Interviewer: Which surface does this antibody Fv cover on its target, a bacterial ATP-binding protein?

The target, possibly a single domain: MSVEVKIGIDNNPRELAVNATAAIDDVQAKVAAALDGTDAVLELVDEKGSQVLVPSSKIAYVEIGSAETRRVGFGA

The starting Fv: VH: EVQLVQSGAEVKKPGASVKVSCKASGYTFSNGVIHWVRQAPGQGLEWIGGIVIMFDSPIYRRKFQGRVTMTADTSTSTVYMELSSLRSEDTAVYYCARFFQGRLDYWGQGTLVTVSS VL: DVQVTQSPSSLSASVGDRVTITCRSSQSLQTPFGINYLSWYLHKPGKAPQLLIYEASTRASGVPDRFSGSGSGTDFTLTISSLQPEDFATYYCMQSYKGPFTFGQGTKVEIK

A model of the two together, with the target as the first chain:
Amino acid sequence: MSVEVKIGIDNNPRELAVNATAAIDDVQAKVAAALDGTDAVLELVDEKGSQVLVPSSKIAYVEIGSAETRRVGFGA
Amino acid sequence: EVQLVQSGAEVKKPGASVKVSCKASGYTFSNGVIHWVRQAPGQGLEWIGGIVIMFDSPIYRRKFQGRVTMTADTSTSTVYMELSSLRSEDTAVYYCARFFQGRLDYWGQGTLVTVSS
Amino acid sequence: DVQVTQSPSSLSASVGDRVTITCRSSQSLQTPFGINYLSWYLHKPGKAPQLLIYEASTRASGVPDRFSGSGSGTDFTLTISSLQPEDFATYYCMQSYKGPFTFGQGTKVEIK
Repeated sequence: MSVEVKIGIDNNPRELAVNATAAIDDVQAKVAAALDGTDAVLELVDEKGSQVLVPSSKIAYVEIGSAETRRVGFGA
Repeated sequence: EVQLVQSGAEVKKPGASVKVSCKASGYTFSNGVIHWVRQAPGQGLEWIGGIVIMFDSPIYRRKFQGRVTMTADTSTSTVYMELSSLRSEDTAVYYCARFFQGRLDYWGQGTLVTVSS
Repeated sequence: DVQVTQSPSSLSASVGDRVTITCRSSQSLQTPFGINYLSWYLHKPGKAPQLLIYEASTRASGVPDRFSGSGSGTDFTLTISSLQPEDFATYYCMQSYKGPFTFGQGTKVEIK
């Protein structure tokens, strides 16, 4: 299961997208620590095991999507 | 333009609680981070903690852990800081400030909290 | 916890003087990306603090050119090239490299 994380970076027109292999609560904790300044660098590990590092001071915004199992139901 | 407007001055007795509000405007509140800083008379600035609004995720300086609570109400774009078990040394001007990319770029006007018997 | 120490605690100066204030951190505030998480604030009694400099050397929007910041790692400097009447205030550095955030003790700049 993965969590899609979209990161807006200062002076970069392209949005960084990462499919992180952690639980959504763990991803939220890492993002919160970067945004509140507790951590100077946001670190995520993607589905391929690659480490993605973003300086917290260059993060313009973060969007955390639902898990890949966002499933169709009758209302989907 | 970004503005942070705080609630008015408070006078409290030792052992009471105080809840200070900070209303934000001029930016997308739910994406924001608010920190709280105080200044006691004759002292410098002291960081208290902060909250990531989107996640309702606070962090507190250890000194205040157990006595401080930070909450946000996205419907009114307002952050609250509540400090309990007040002591005379908690007398200070309390500021909210927007934290963005390693800095406190916009500050509220300050709220004087006086704790006296 | 990361400690930051300012020097001097106070100083007296005249309009037009060059003023230098230093801030020293107990550990490096520089990321592997070369970004220094050190900011400077101006504070006058009865007013909210005002951001002057962030990332050690970047002037905040609307801050006059006479304010400049320099330094990296553990040693940082705020310089006011030509002191103006409105610059008499207390100045603070703050590290935001690692929580909990800490301020220097402040430097009061007074009129001579």

Designer: It covers a helix from Gln28 to Asp36, the following loop through Ala40, a hydrophobic strand patch around Val41, Leu53 and Pro55, and a polar area around Ser57 and Asp10. Binder residues carry H: or L: for heavy or light chain, target residues have no prefix, and numbering is sequential along each chain. All structures and outcomes here are computed, not measured.

Interviewer: Can I order H:Val33→Leu without worrying about losing binding?

Designer: No, binding is predicted to drop. This CDR-H1 valine rests against Leu35 and Asp36 at the end of the helix. The leucine candidate has no reliable pose, so I can only infer that a longer side chain fits poorly.

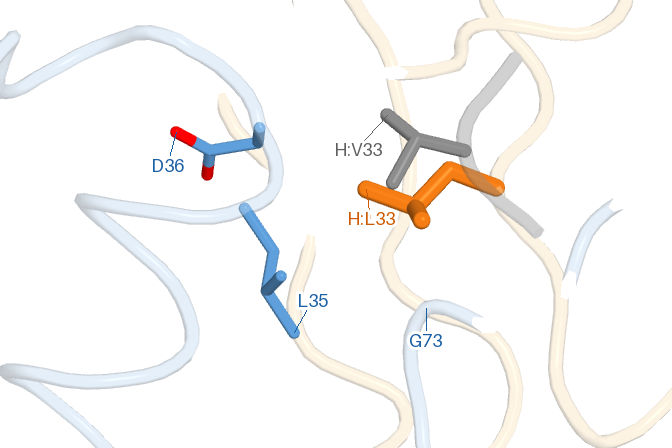
H:Val33→Leu near Leu35 and Asp36, with the old side chain gray, the new one orange and target residues blue. Each close-up shows one of several predicted models, with close polar atoms joined by dashes; the text goes by what most predictions agree on, which may be fewer bonds.

Interviewer: Is it true that L:Phe101→Tyr would leave binding unaffected?

Designer: No, predicted binding falls sharply. The CDR-L3 phenylalanine lies against Gly37, and with tyrosine the binding arrangement becomes uncertain. Glycine allows a close approach, which may leave no room for an added hydroxyl.

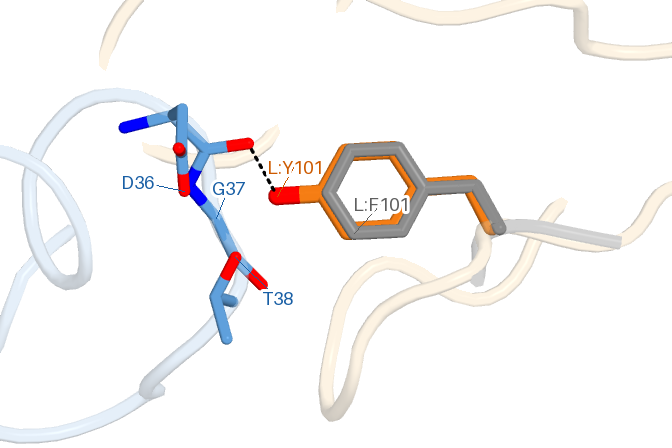
L:Phe101→Tyr beside Asp36, Gly37 and Thr38.

Interviewer: How's binding affected by H:Val52→Ala?

Designer: Negatively, by prediction. This CDR-H2 valine touches Ala32, Leu35 and Asp36 along the helix. Alanine is probably too short to cover that surface, though the candidate gives no dependable structure to check.

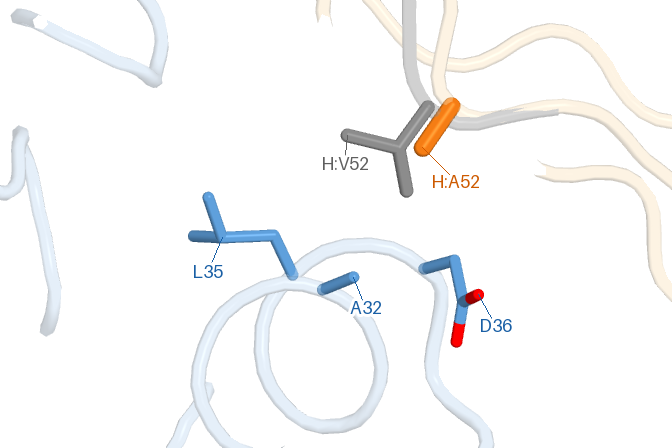
H:Val52→Ala beside Ala32, Leu35 and Asp36.

Interviewer: Claim: H:Phe55→Ser makes a better binder than the running best. Agree or disagree?

Designer: Disagree; it is expected to bind worse. The CDR-H2 ring covers Gln28, Val31, Ala32 and Ile64, a largely nonpolar spot. Small, polar serine presumably leaves it exposed, and the Fv is no longer placed with confidence.

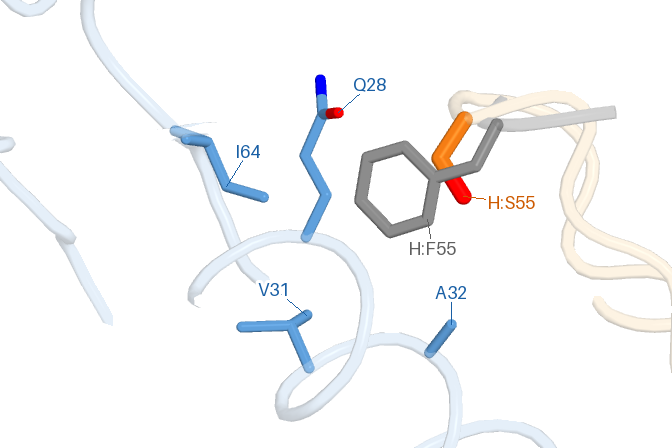
H:Phe55→Ser with Gln28, Val31, Ala32 and Ile64.

Interviewer: Could I use L:Thr31→Trp and keep binding?

Designer: Yes, predicted binding holds steady. In CDR-L1, threonine only grazes Ala40, whereas tryptophan reaches Val41. Meanwhile L:Phe33 loses Val41 and Leu53, so the gain and loss may cancel. The starting design remains the running best.

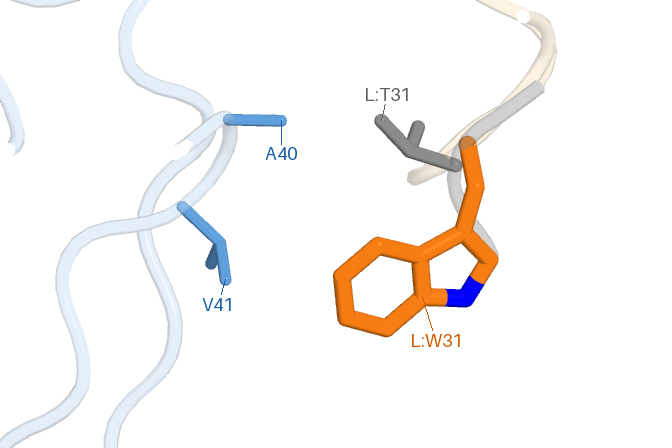
L:Thr31→Trp near Ala40 and Val41.

Interviewer: Would L:Phe33→Asp leave binding unchanged?

Designer: No, a large drop is predicted. The phenylalanine sits on Val41, Leu53 and Pro55, while the aspartate candidate finds no convincing pose. Burying a charge against that hydrophobic patch is probably costly, as is losing the ring.

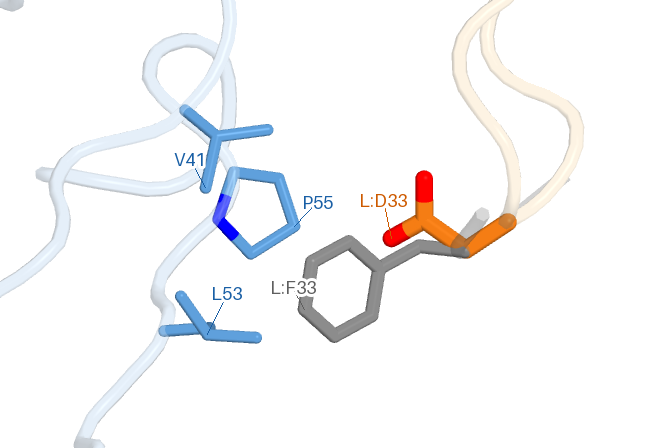
L:Phe33→Asp with Val41, Leu53 and Pro55.

Interviewer: What does H:Val33→Tyr do to binding?

Designer: It weakens it greatly in the prediction. Valine's fit against Leu35 and Asp36 gives way to an unresolved complex. Tyrosine is bulkier than leucine and costs more, which suggests a tight space.

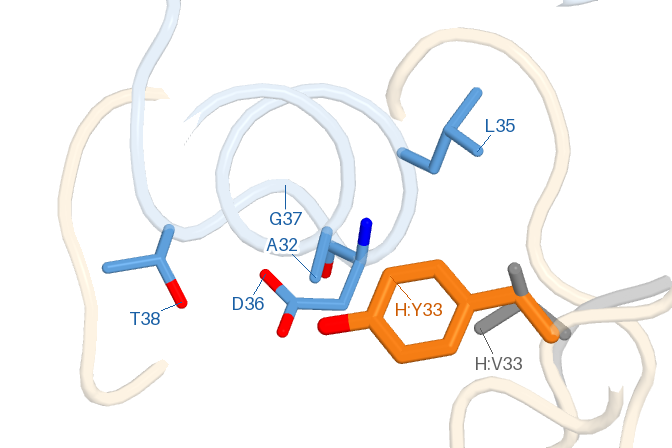
H:Val33→Tyr, laid onto the earlier design's pose, near Leu35, Asp36 and Gly37.

Interviewer: Suppose I claim that H:Gln101→Asn + L:Phe101→Arg beats the running best. Do you agree?

Designer: I disagree; modelled binding is far worse. The CDR-H3 glutamine hydrogen-bonds to Asp10 and the backbones of Ser57 and Ile59, and the phenylalanine covers Gly37. Asparagine may fall short of those partners, and arginine puts a charge where a nonpolar ring sits. With no trustworthy pose and both changed together, I can't divide the blame.

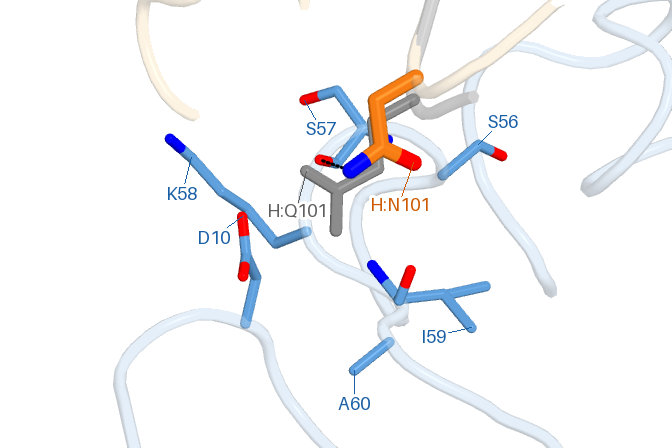
H:Gln101→Asn near Asp10, Ser57 and Ile59.

Interviewer: Can I order L:Tyr37→His without sacrificing binding?

Designer: Yes, binding is predicted to improve, and this becomes the running best. The CDR-L1 tyrosine contacts Ala40 and Ser57, hydrogen-bonding to the Ser57 side chain and the backbones of Ala40, Ser56 and Ser57. Histidine keeps only the packing against Ala40. The contacts don't explain the gain, although a smaller ring might let neighboring residues settle better.

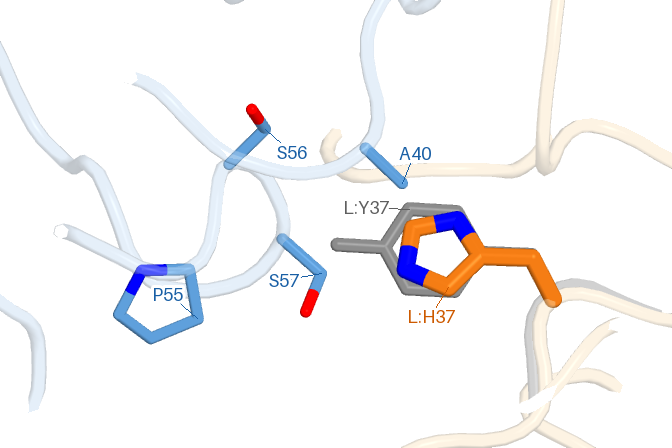
L:Tyr37→His with Ala40, Ser56 and Ser57.

Interviewer: Is it true that adding L:Tyr97→Met + L:Phe101→Leu makes no difference?

Designer: No, predicted binding rises, and both carry forward. In CDR-L3, methionine keeps tyrosine's contact with Ala40 and adds a backbone-to-backbone hydrogen bond to it. Leucine takes over against Gly37. The salt bridge from L:Glu55 to Lys58 disappears. These slimmer side chains may help the two loops meet, but neither can be credited alone.

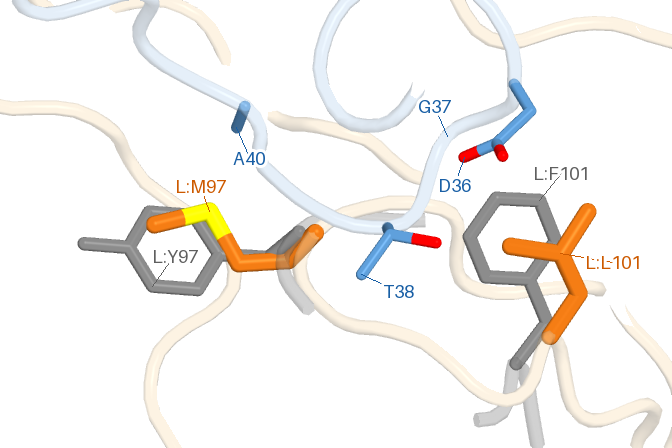
L:Tyr97→Met + L:Phe101→Leu along Gly37, Thr38 and Ala40.

Interviewer: How's binding affected by H:Phe55→Leu?

Designer: Positively, in the prediction, so it joins the running best. Leucine keeps Gln28 and Ala32 while giving up Val31 and Ile64. Given the serine result, I infer that this spot favors a hydrophobic side chain of moderate size, though the contacts alone don't show why.

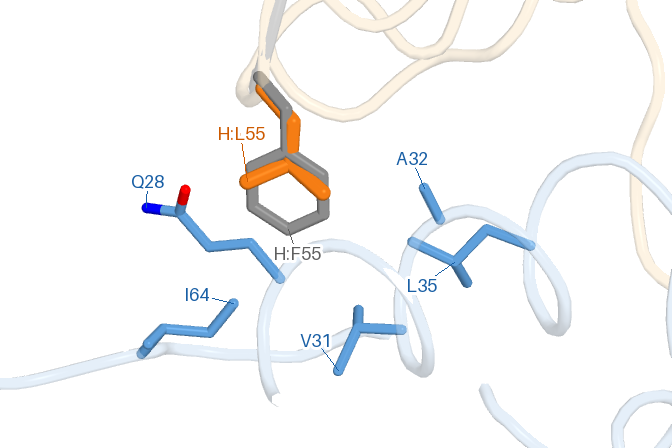
H:Phe55→Leu with Gln28, Val31, Ala32 and Ile64.

Interviewer: Claim: H:Val52→Ile + H:Gln101→Arg improves on the running best. Agree or disagree?

Designer: Disagree; it is predicted to bind far worse. Arginine turns glutamine's hydrogen bond with Asp10 into a salt bridge, keeps Ser57 and Ile59, and trades Lys58 for Phe74. Other heavy-chain residues also pick up Val72 or Phe74, near the end of the target sequence. On the helix, however, H:Ile52, H:Val33 and H:Phe99 all lose Leu35, and H:Leu55 loses Ala32. That loosening may outweigh the new contacts, and either substitution could be responsible.

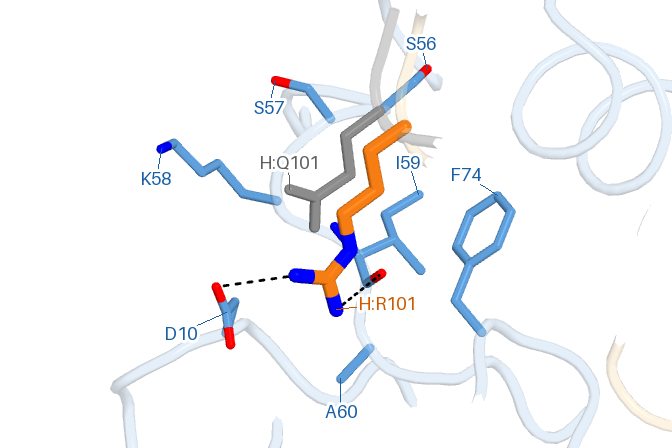
H:Gln101→Arg near Asp10, Ser57, Ile59 and Phe74.

Interviewer: Can I make L:Phe33→Leu without losing binding?

Designer: No, expect a steep loss. In the running best, the ring spans Val41, Leu53, Val54 and Pro55, but leucine reaches only Pro55. H:Val52 also loses Asp36 and H:Gln101 loses Lys58, while L:Ile35 gains Ser57. Together with aspartate, this suggests that the patch needs a broad side chain as well as a nonpolar one.

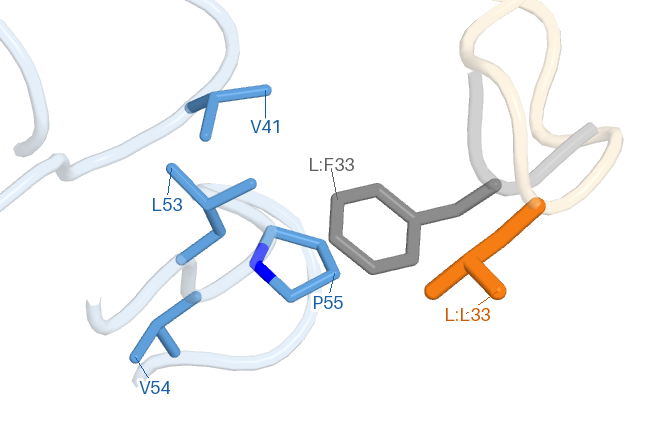
L:Phe33→Leu with Val41, Leu53, Val54 and Pro55.

Interviewer: Would binding be unaffected by L:Ile35→Asn?

Designer: Yes, it is essentially unaffected in the prediction. The CDR-L1 isoleucine merely brushes Pro55, Ser57 and Lys58. Asparagine hydrogen-bonds to Ser57, and so now does L:Glu55. Those bonds may only replace ones with water, and the substitution isn't kept.

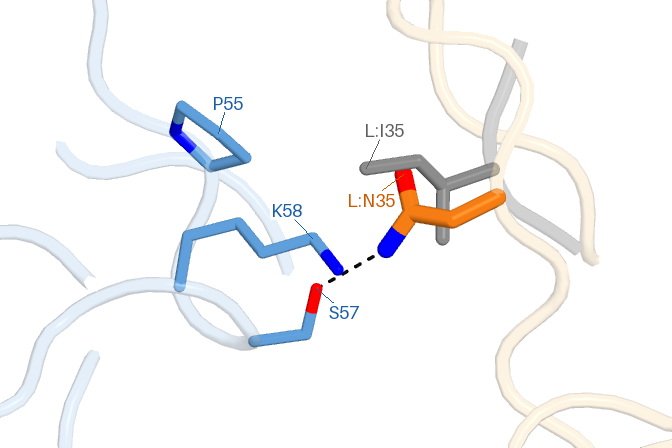
L:Ile35→Asn beside Pro55, Ser57 and Lys58.

Interviewer: How does H:Phe100→Leu change binding?

Designer: It doesn't, really, as modelled. This CDR-H3 phenylalanine skims Ile59 and Ala60, and leucine makes no consistent contact, so the position seems peripheral. H:Gln101 loses Lys58 and L:Leu101 loses Gly37 without evident cost. The running best stays.

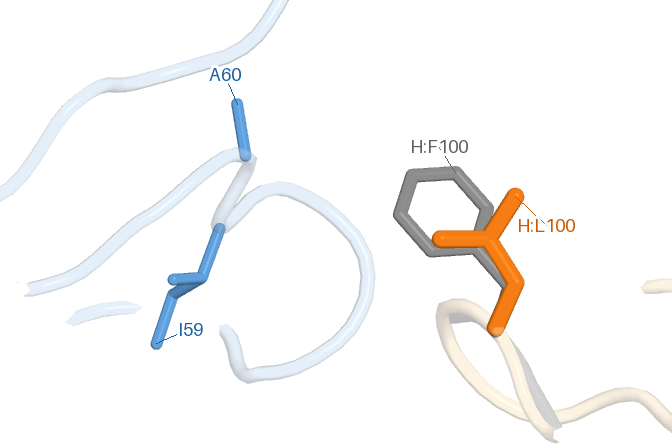
H:Phe100→Leu near Ile59 and Ala60.

Interviewer: Claim: L:Met97→Phe binds better than the running best. Agree or disagree?

Designer: Disagree; predicted binding is about equal, so methionine stays. Both residues lie against Ala40 and make the same backbone hydrogen bond, which may matter more than side-chain shape. L:Thr31 also settles onto Ala40, with no clear benefit.

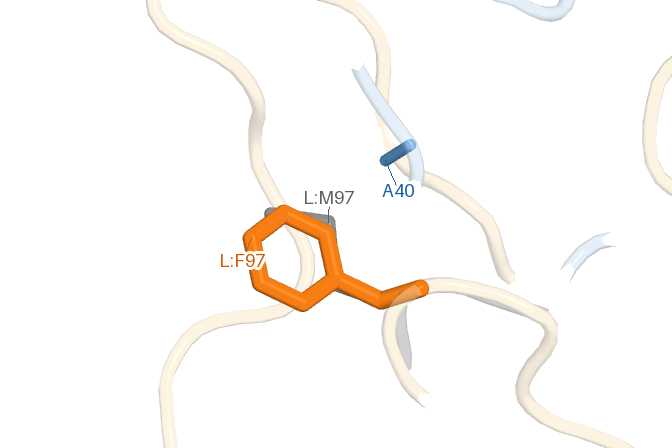
L:Met97→Phe beside Ala40.

Interviewer: Which design is best overall?

Designer: The one carrying H:Phe55→Leu + L:Tyr37→His + L:Tyr97→Met + L:Phe101→Leu. It is predicted to bind far better than the start, with a confidently modelled interface.

Its sequence: VH: EVQLVQSGAEVKKPGASVKVSCKASGYTFSNGVIHWVRQAPGQGLEWIGGIVIMLDSPIYRRKFQGRVTMTADTSTSTVYMELSSLRSEDTAVYYCARFFQGRLDYWGQGTLVTVSS VL: DVQVTQSPSSLSASVGDRVTITCRSSQSLQTPFGINHLSWYLHKPGKAPQLLIYEASTRASGVPDRFSGSGSGTDFTLTISSLQPEDFATYYCMQSMKGPLTFGQGTKVEIK

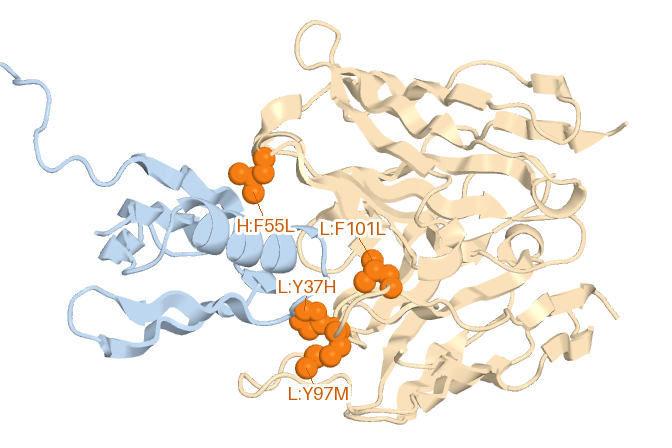
The whole final complex, with the target pale blue, the binder pale orange and side chains that differ from the start as orange spheres.

Interviewer: What does this target want from a binder?

Designer: Along the helix, the predictions favor closely fitted aliphatic side chains: H:Val33 and H:Val52 on Leu35 and Asp36, and H:Leu55 on Gln28 and Ala32. H:His35, H:Ile59 and H:Phe99 also hold the helix end, though no candidate varies them.

At the following loop, they favor L:His37 and either methionine or phenylalanine at L:97 against Ala40, with nonpolar L:Leu101 over Gly37. Backbone hydrogen bonds link L:97 to Ala40 and L:Gly99 to Thr38. The strand patch is best served by the broad ring of L:Phe33. H:Gln101 bridges Asp10 and the Ile59 backbone and looks worth keeping, although its replacements appear only in pairs.

The predictions argue against enlarging H:Val33, shrinking H:Val52, putting serine at H:55, removing the ring of L:Phe33, or putting tyrosine at L:101. Extra contacts at the rim bring no clear gain, so preserve the fit on the helix and the hydrophobic patch first.